# A nanobody against a helix and its flanking loops

The surface covered by this nanobody centred on a short helix and the loops on either side, where exposed hydrophobic side chains lay among charged and polar ones. It belonged to a target described only as a cytoplasmic protein, and the sequence may represent a single domain.

Target sequence: MKIWYQHGSEHSANLVMIGHFENAADAMKAKEIIEALTEQVSEDQSKGTLTLGSPTDRYGDEMLDLLVRLNISIGPQEVEQFAYEFSVKVDGNDLVLTTEELDISAFLKVMYLNGARVEVYSAHDYPDTLHGRGR

Starting nanobody: EVQLVESGGGLVQPGRSLTLSCAASGFAVHGPGDGWYRQAPGKQRELVAAIVVPQTLDADSVKGRFTISRDNAKNSIYLQMNSLRPEDTALYYCAAVPKAGVGMIEYWGQGTQVTVSS

Predicted structure:
């Protein structure tokens, strides 16, 4: 049950996700995938083929092609996760992602499918980074 | 070694149907994304249908006419093409990525030619 999605958000989660990979190349590959998806979401928003918060059961053809090429099952509503503010960095064999959003399933899929063991923390238990929570 | 072998192409009249098959070896096609692409002479390769689990979707250029399916037991992907038009004439490729990753499609078959002509 995913009750986090029920209520548009006036609150932010403060999450730090750490993907532990066997090697730095795999960590960098996962980062590149996240960046490619982010770029495609930005393009789709600019063209009006993606509207945040609007229910959909289809992708634009460019996103569909990208998901096929990436071999990743990210749902039509999950792609919005790349439109919100987050930070992603590679440090050695680790990919560190920070977000204020609770919706992290797309990031988990990218990390897990590229061979990561993933840990998730509240920022209270992990140093806060550049995640934008306003002023 | 990873291989993809397309078959089922041929010469057909407009309005007819054709089924393409893609047999994979060296990996399993049970991954989250599979697709069919086509390339006409002088054009870029374009997606025509995809599986992004749990959905199967066709591209807008063929919307309502093409259906992709998969048979995991046979390690095969199919493209049912209905109401064929001369503009569907192209070399058809299946694509699958053996593992998730920075998913440049590394494995294409030689393709199977579909020619739609009176």
């Amino acid at each position: 049950m995913k009750i986090w999605y029920q209520h548009g958000s006036e609150h932010s989660a403060n999450l730090v996700m750490i993907g532990h990979f066997e090697n730095a190349a795999d960590a960098m590959k996962a980062k590149e995938i996240i960046e490619a998806l982010t770029e495609q979401v930005s393009e789709d928003q600019s063209k009006g083929t993606l509207t945040l918060g609007s229910p959909t059961d289809r992708y634009g053809d460019e996103m569909l092609d990208l998901l096929v090429r990436l071999n990743i099952s990210i749902g039509p509503q999950e792609v919005e996760q790349f439109a919100y503010e987050f930070s992603v960095k590679v440090d050695g064999n680790d990919l560190v992602l920070t977000t204020e959003e609770l919706d992290i399933s797309a990031f988990l899929k990218v990390m897990y499918l590229n061979g990561a063991r993933v840990e998730v923390y509240s920022a209270h238990d992990y140093p806060d980074t550049l995640h934008g929570r306003g002023r | 070694e990873v291989q993809l072998v397309e078959s089922g192409g041929g010469l057909v009249q407009p309005g007819r149907s054709l089924t393409l098959s893609c047999a994979a070896s060296g990996f399993a096609v049970h991954g989250p994304g599979d697709g069919w692409y086509r390339q006409a002479p002088g054009k870029q390769r374009e997606l025509v249908a995809a599986i992004v689990v749990p959905q199967t979707l066709d591209a807008d250029s063929v919307k309502g006419r093409f259906t992709i399916s998969r048979d995991n037991a046979k390690n095969s992907i199919y493209l049912q093409m209905n109401s064929l038009r001369p503009e569907d004439t192209a070399l058809y490729y299946c694509a699958a990525v053996p593992k998730a990753g920075v998913g440049m499609i590394e494995y294409w078959g030689q393709g199977t030619q579909v020619t739609v002509s009176s």

The structures and binding effects described here were computed, and however reasonable they seem, none was measured. Residues are numbered sequentially along each chain, not by an antibody scheme.

In the starting model, the binder's framework residues Tyr37 and Leu47 met Asp65 of the target's helix, while CDR2 covered the neighbouring Tyr59, Leu64 and Leu67. CDR1 and CDR3 converged on the target's Asn71, just beyond the helix. Each design was made from the best sequence so far, called the parent sequence, and compared with it.

## The CDR2 and CDR3 contacts

With A100E in CDR3, the nanobody was less likely to bind, by the model. Ala100 had only grazed the target's Asn71 and Leu113, and the variant could not be placed reliably. A longer, charged side chain may have been hard to accommodate beside the leucine.

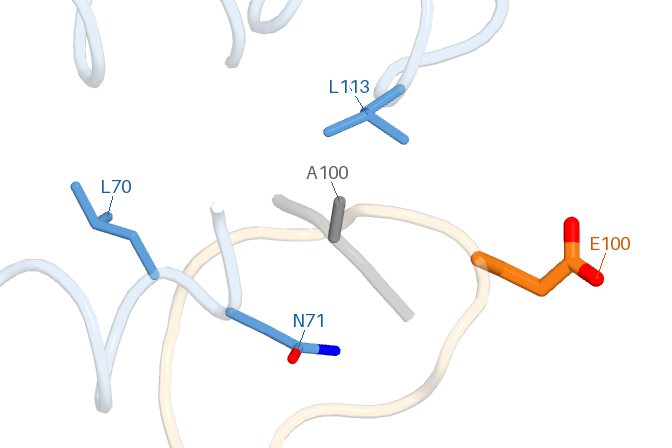
A100E is overlaid on the parent's pose near target residues Leu70, Asn71 and Leu113, with the old side chain gray, the new one orange and the target's residues blue. The close-ups each come from a single predicted structure, whose polar contacts are dashed; the text goes by what most predictions agree on, which may be fewer bonds.

The CDR2 replacement D58N came out behind in the prediction. Asp58 had formed a backbone hydrogen bond with the target's Arg58, whereas the asparagine design had no dependable pose. Asparagine keeps the shape of aspartate without its charge, which suggested that a negative charge near the arginine was useful.

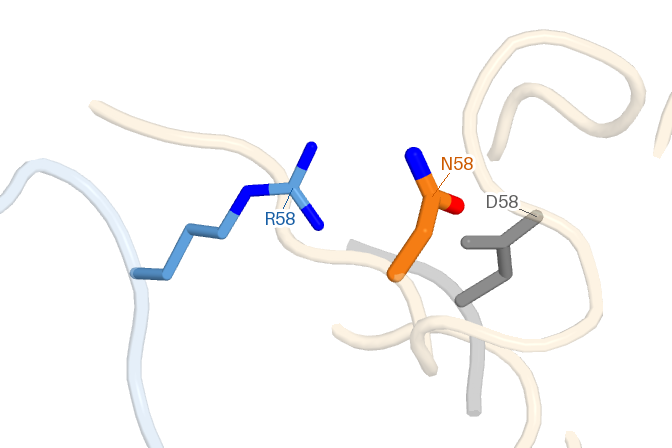
D58N is shown with Arg58 of the target.

At the next CDR2 position, A59K weakened the modelled interaction. Ala59 had lain at the edge of contact with the target's Asp61. Lysine could in principle pair with that acid, but no convincing complex emerged, perhaps because the site suited a short side chain.

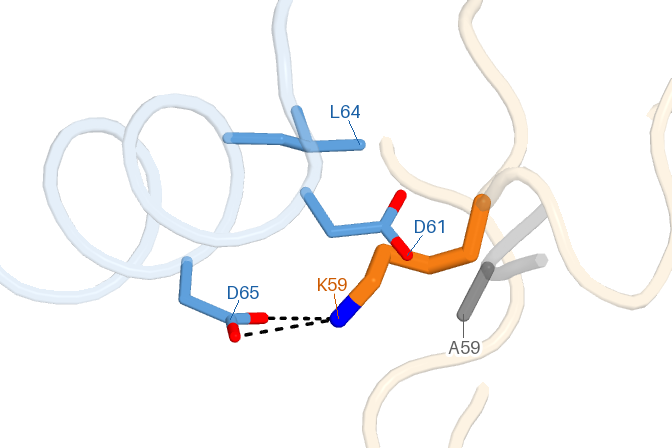
A59K is shown with the target's Asp61, Leu64 and Asp65.

P98Y, in CDR3, was inferior by the score. Pro98 had made no consistent contact with the target, and the variant's placement was uncertain, so contacts did not explain the result. Proline restricts backbone rotation and may have helped to shape the loop.

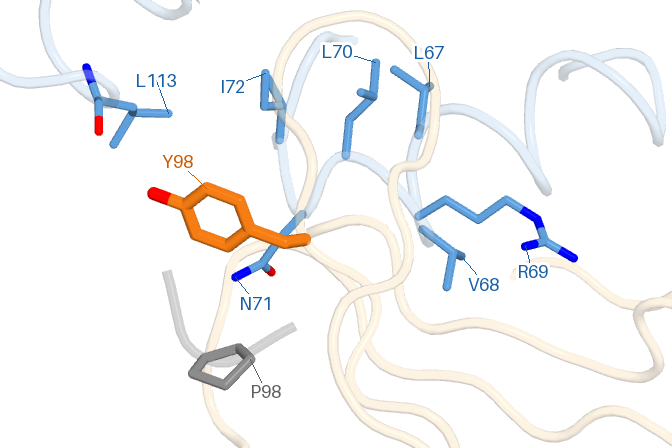
P98Y is overlaid on the parent's pose near target residues Leu67 through Ile72 and Leu113.

When I105W was introduced into CDR3, the modelled interface deteriorated. Ile105 had rested against the target's Arg69. Although tryptophan often stacks well on arginine, this design found no clear binding position, possibly because the double ring needed more room than isoleucine.

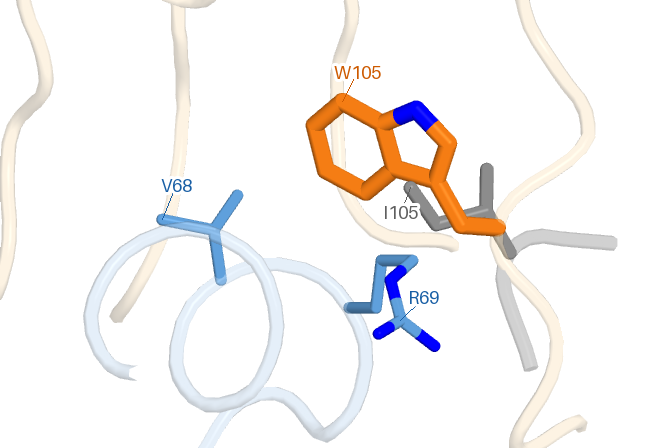
I105W is shown beside the target's Val68 and Arg69.

The V53D design, altered in CDR2, was less likely to bind, by the model. Val53 had been joined to the target's Ser73 by a backbone hydrogen bond, and no trustworthy contacts could be assigned to the aspartate. The cost of stripping water from a carboxylate was one possible reason. The starting nanobody remained the parent sequence.

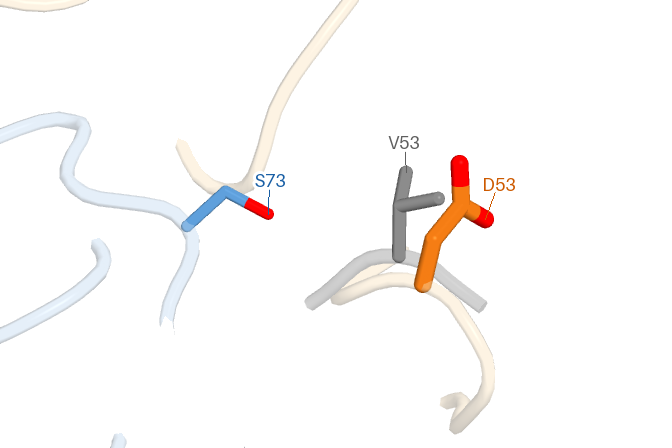
V53D is shown with Ser73 of the target.

## Around the target's Asn71

In CDR1, P32S strengthened the modelled interaction. Pro32 had lain against the target's Asn71, Ile72 and Ser73, while serine only brushed Asn71. However, the binder's neighbouring Gly31 gained a backbone hydrogen bond to Asn71. In CDR2, Ala50 and Val52 came into contact with the target's Val68, and Val52 left Leu64. Removing the proline ring probably let the backbone settle differently against the target. P32S was carried forward into the parent sequence.

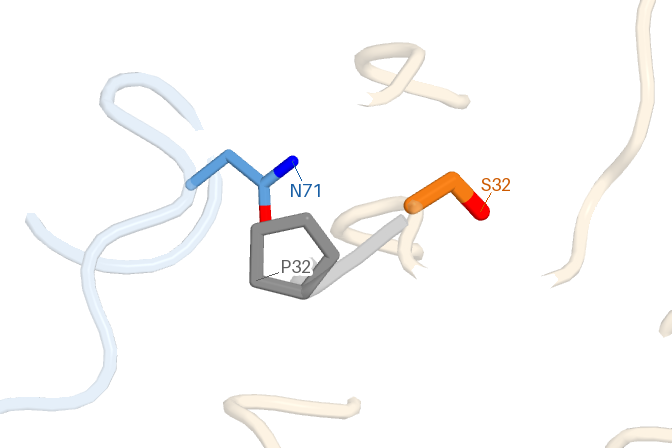
P32S is shown beside the target's Asn71, with the previous binder overlaid on the new pose.

On this parent, the CDR3 replacement P98I came out far behind in the prediction. Pro98 had made only glancing contact with the target's Asn71, yet the isoleucine design lacked a reliable pose. Since both an aromatic and a branched side chain had done worse here, the proline's value seemed to lie in its control of the backbone.

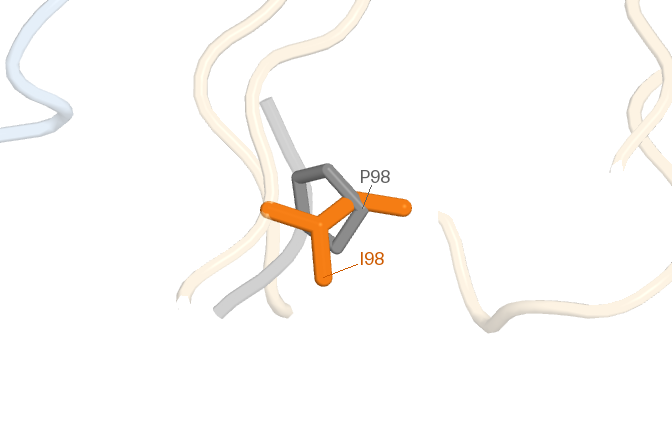
P98I is overlaid on the parent's pose, with no target residue near enough to be drawn.

G33E, in CDR1, made the modelled interface deteriorate sharply. Gly33 had formed a backbone hydrogen bond to the target's Asn71, and the variant could not be positioned with confidence. Having no side chain, glycine can bring its backbone very close to a partner, an approach that glutamate probably obstructed.

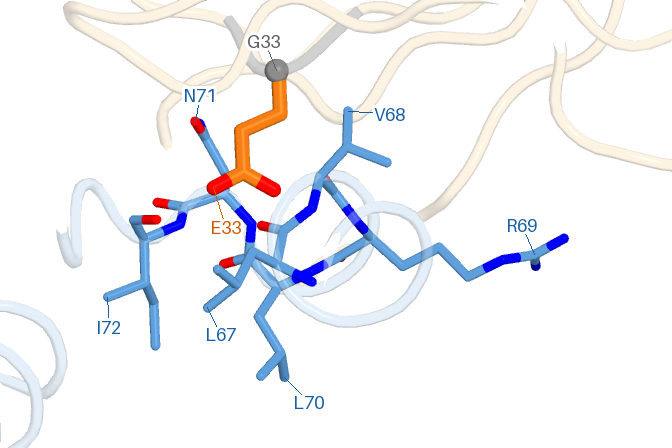
G33E is overlaid on the parent's pose among target residues Leu67 through Ile72.

## The helix and its adjoining loops

The CDR2 design D58K was far inferior by the score. In the current parent sequence, Asp58 formed a salt bridge with the target's Arg58 as well as the backbone hydrogen bond. No credible pose was found with lysine, which presumably exchanged that attraction for repulsion between two positive groups.

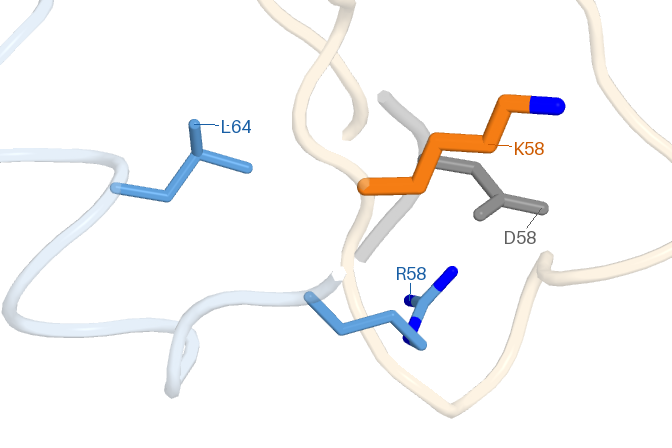
D58K is overlaid on the parent's pose near the target's Arg58 and Leu64.

With A59R in CDR2, the modelled interaction became weaker. Ala59 had scarcely reached the target's Arg58 and Asp61, whereas arginine formed salt bridges with Asp61 and Asp65. The pose also shifted, bringing the binder's Leu47 onto the target's Val68 and its Val52 onto the target's Asn71 and Ile72. The binder lost the hydrogen bonds from Gly31 and Gly33 to Asn71, and from Tyr37 to Asp65. The new ion pairs apparently did not repay these losses, and, as with lysine, a long basic side chain seemed a poor fit.

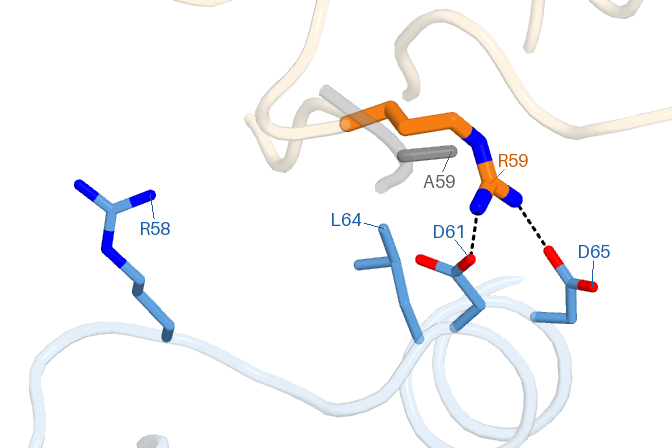
A59R is shown with the target's Arg58, Asp61, Leu64 and Asp65.

V97M, in CDR3, came out behind in the prediction. Val97 had packed against the target's Arg69 and Asn71 and made a backbone hydrogen bond to the latter. Methionine kept that bond and the Arg69 contact but no longer packed against Asn71. A longer nonpolar side chain may have offered little in these polar surroundings.

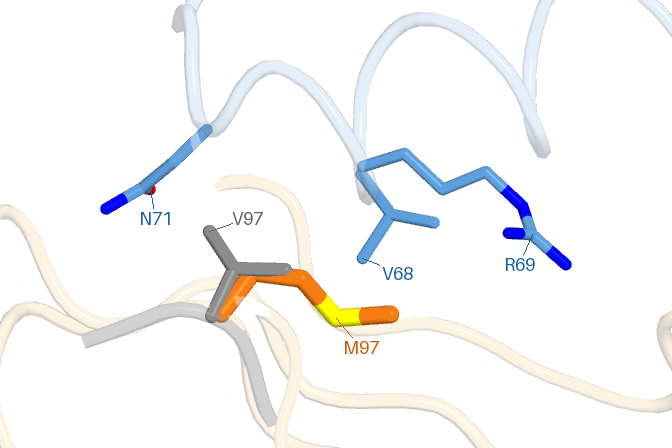
V97M is shown with the target's Val68, Arg69 and Asn71.

The CDR2 replacement D58Y left the nanobody much less likely to bind, by the model. Tyrosine could not reproduce the salt bridge from Asp58 to the target's Arg58, and the arrangement of the complex became uncertain. An amide, a base and an aromatic ring had all fallen short here, pointing to the negative charge as the useful feature.

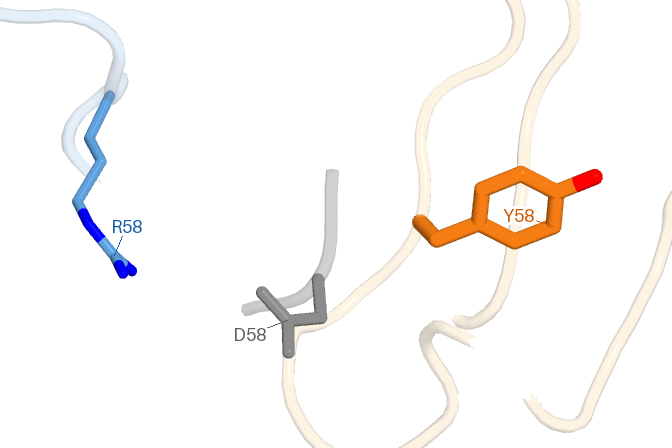
D58Y is shown beside Arg58 of the target.

K99S, in CDR3, was inferior by the score. Lysine and serine each made only marginal contact with the target's Asn71, so the contacts left the difference unexplained.

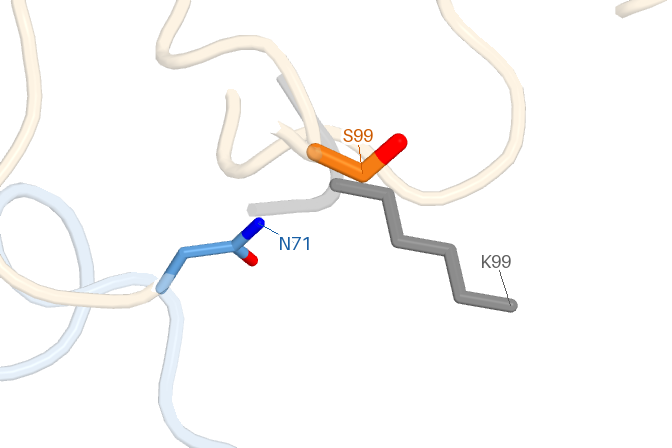
K99S is shown with Asn71 of the target.

After the CDR2 replacement A50V, the modelled interaction was much weaker. Ala50 had fitted against Leu64 and Val68 on the target's helix, while the valine design had no well-defined pose. Valine is more hydrophobic, but its branched side chain probably overfilled a space suited to a single methyl group.

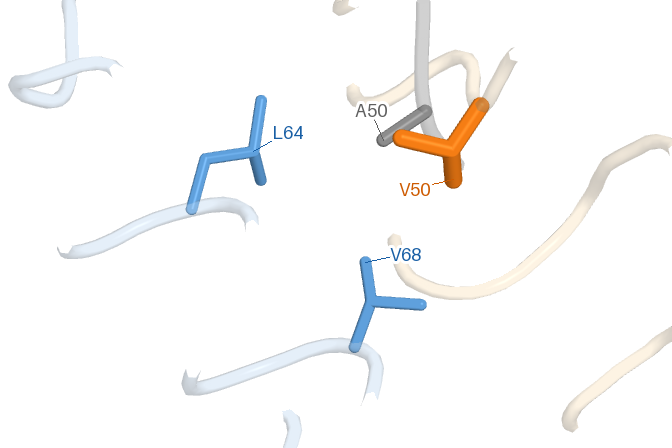
A50V is shown against the target's Leu64 and Val68.

With V52G, also in CDR2, the modelled interface deteriorated greatly. Val52 had covered the target's Leu67 and Val68, and without its side chain the binder could not be placed reliably. Lost hydrophobic contact and a more flexible loop could both have contributed. The parent sequence still carried only P32S.

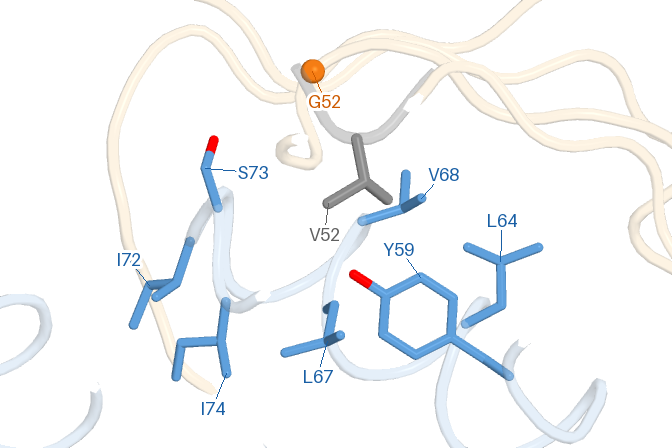
V52G is shown among the target's Tyr59, Leu64, Leu67, Val68, Ile72, Ser73 and Ile74.

The CDR3 replacement V97Q came out ahead in the prediction. Glutamine kept the backbone hydrogen bond to the target's Asn71 but gave up valine's packing against Arg69 and Asn71. Further along CDR3, Gly103 gained a hydrogen bond between its backbone and that of the target's Arg69, and Ile105 regained its contact with that residue. The binder's Glu106 lost a salt bridge to Arg69, and its Ala50 lost contact with the target's Val68.

Methionine, of similar length, had not helped, so the polar amide may have favoured a different arrangement of the loop. V97Q joined P32S in the parent sequence.

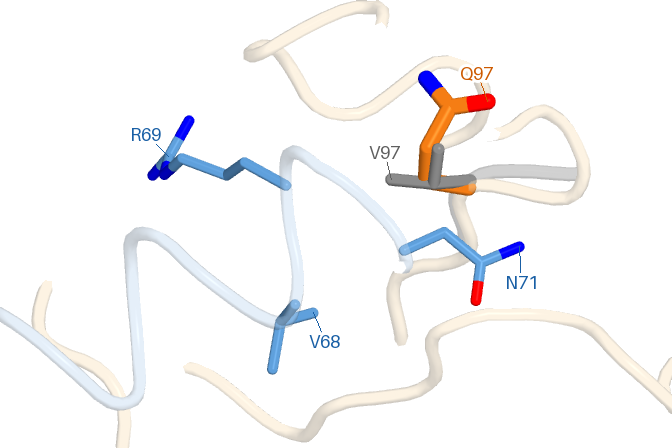
V97Q is shown with the target's Val68, Arg69 and Asn71.

With L57Y in CDR2, the modelled interface improved. Leu57 had rested on the target's Tyr59 and Leu64, and tyrosine kept both contacts while extending to Pro76, which the binder's Gln55 ceased to pack against. The binder's Val52 moved from the target's Leu67 and Val68 to Tyr59 and Ser73. The broad aromatic ring probably spanned this largely nonpolar patch better than leucine, and the replacement was kept.

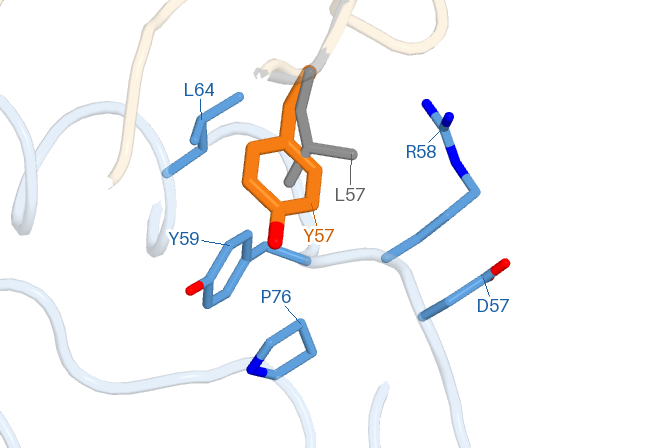
L57Y is shown with the target's Asp57, Arg58, Tyr59, Leu64 and Pro76.

## The interface as a whole

The best design was P32S/L57Y/V97Q. It came out far ahead of the starting nanobody in the prediction, and its interface was modelled with confidence.

Final sequence: EVQLVESGGGLVQPGRSLTLSCAASGFAVHGSGDGWYRQAPGKQRELVAAIVVPQTYDADSVKGRFTISRDNAKNSIYLQMNSLRPEDTALYYCAAQPKAGVGMIEYWGQGTQVTVSS

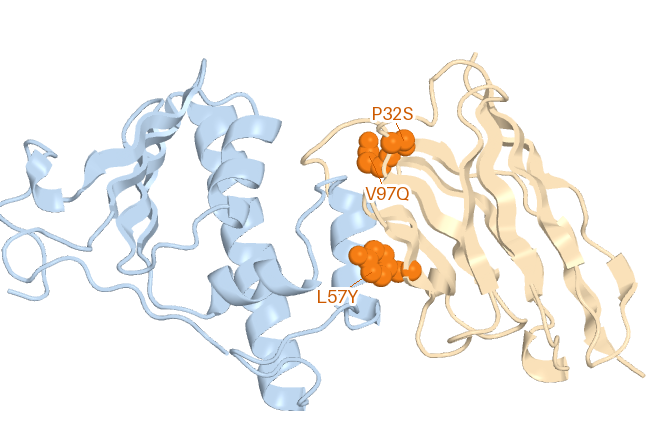
The whole final complex is shown with the target pale blue, the binder pale orange and the side chains of P32S/L57Y/V97Q as orange spheres.

The predictions favoured a binder that met the target's Arg69, Leu70 and Asn71 largely through backbone hydrogen bonds. In the final model, the binder's Gly31, Gly33, Gln97 and Pro98 bonded to Asn71, its Gly101 to Leu70, and its Gly103 and Met104 to Arg69. The preferred binder residues here seemed to serve loop shape and close approach: serine at 32, glycine at 33, glutamine at 97 and proline at 98, with isoleucine at 105 lying against the arginine.

Around the target's Tyr59 and Leu64, the predictions favoured packing matched to the available space, with a small alanine at binder position 50, valine at 52 and an aromatic tyrosine at 57. They also favoured aspartate at binder position 58, opposite the target's Arg58. The framework's Tyr37 and Leu47 contacted the target's Asp65, although no alternatives were tried there.

The changes to avoid in the binder, by the model, were added bulk at 33, 50 or 105, loss of the side chain at 52, and loss of the acid at 58 or the proline at 98. Acids at 53 and 100, methionine at 97 and serine at 99 were also disfavoured, as were long basic side chains at 59, even when one formed new salt bridges.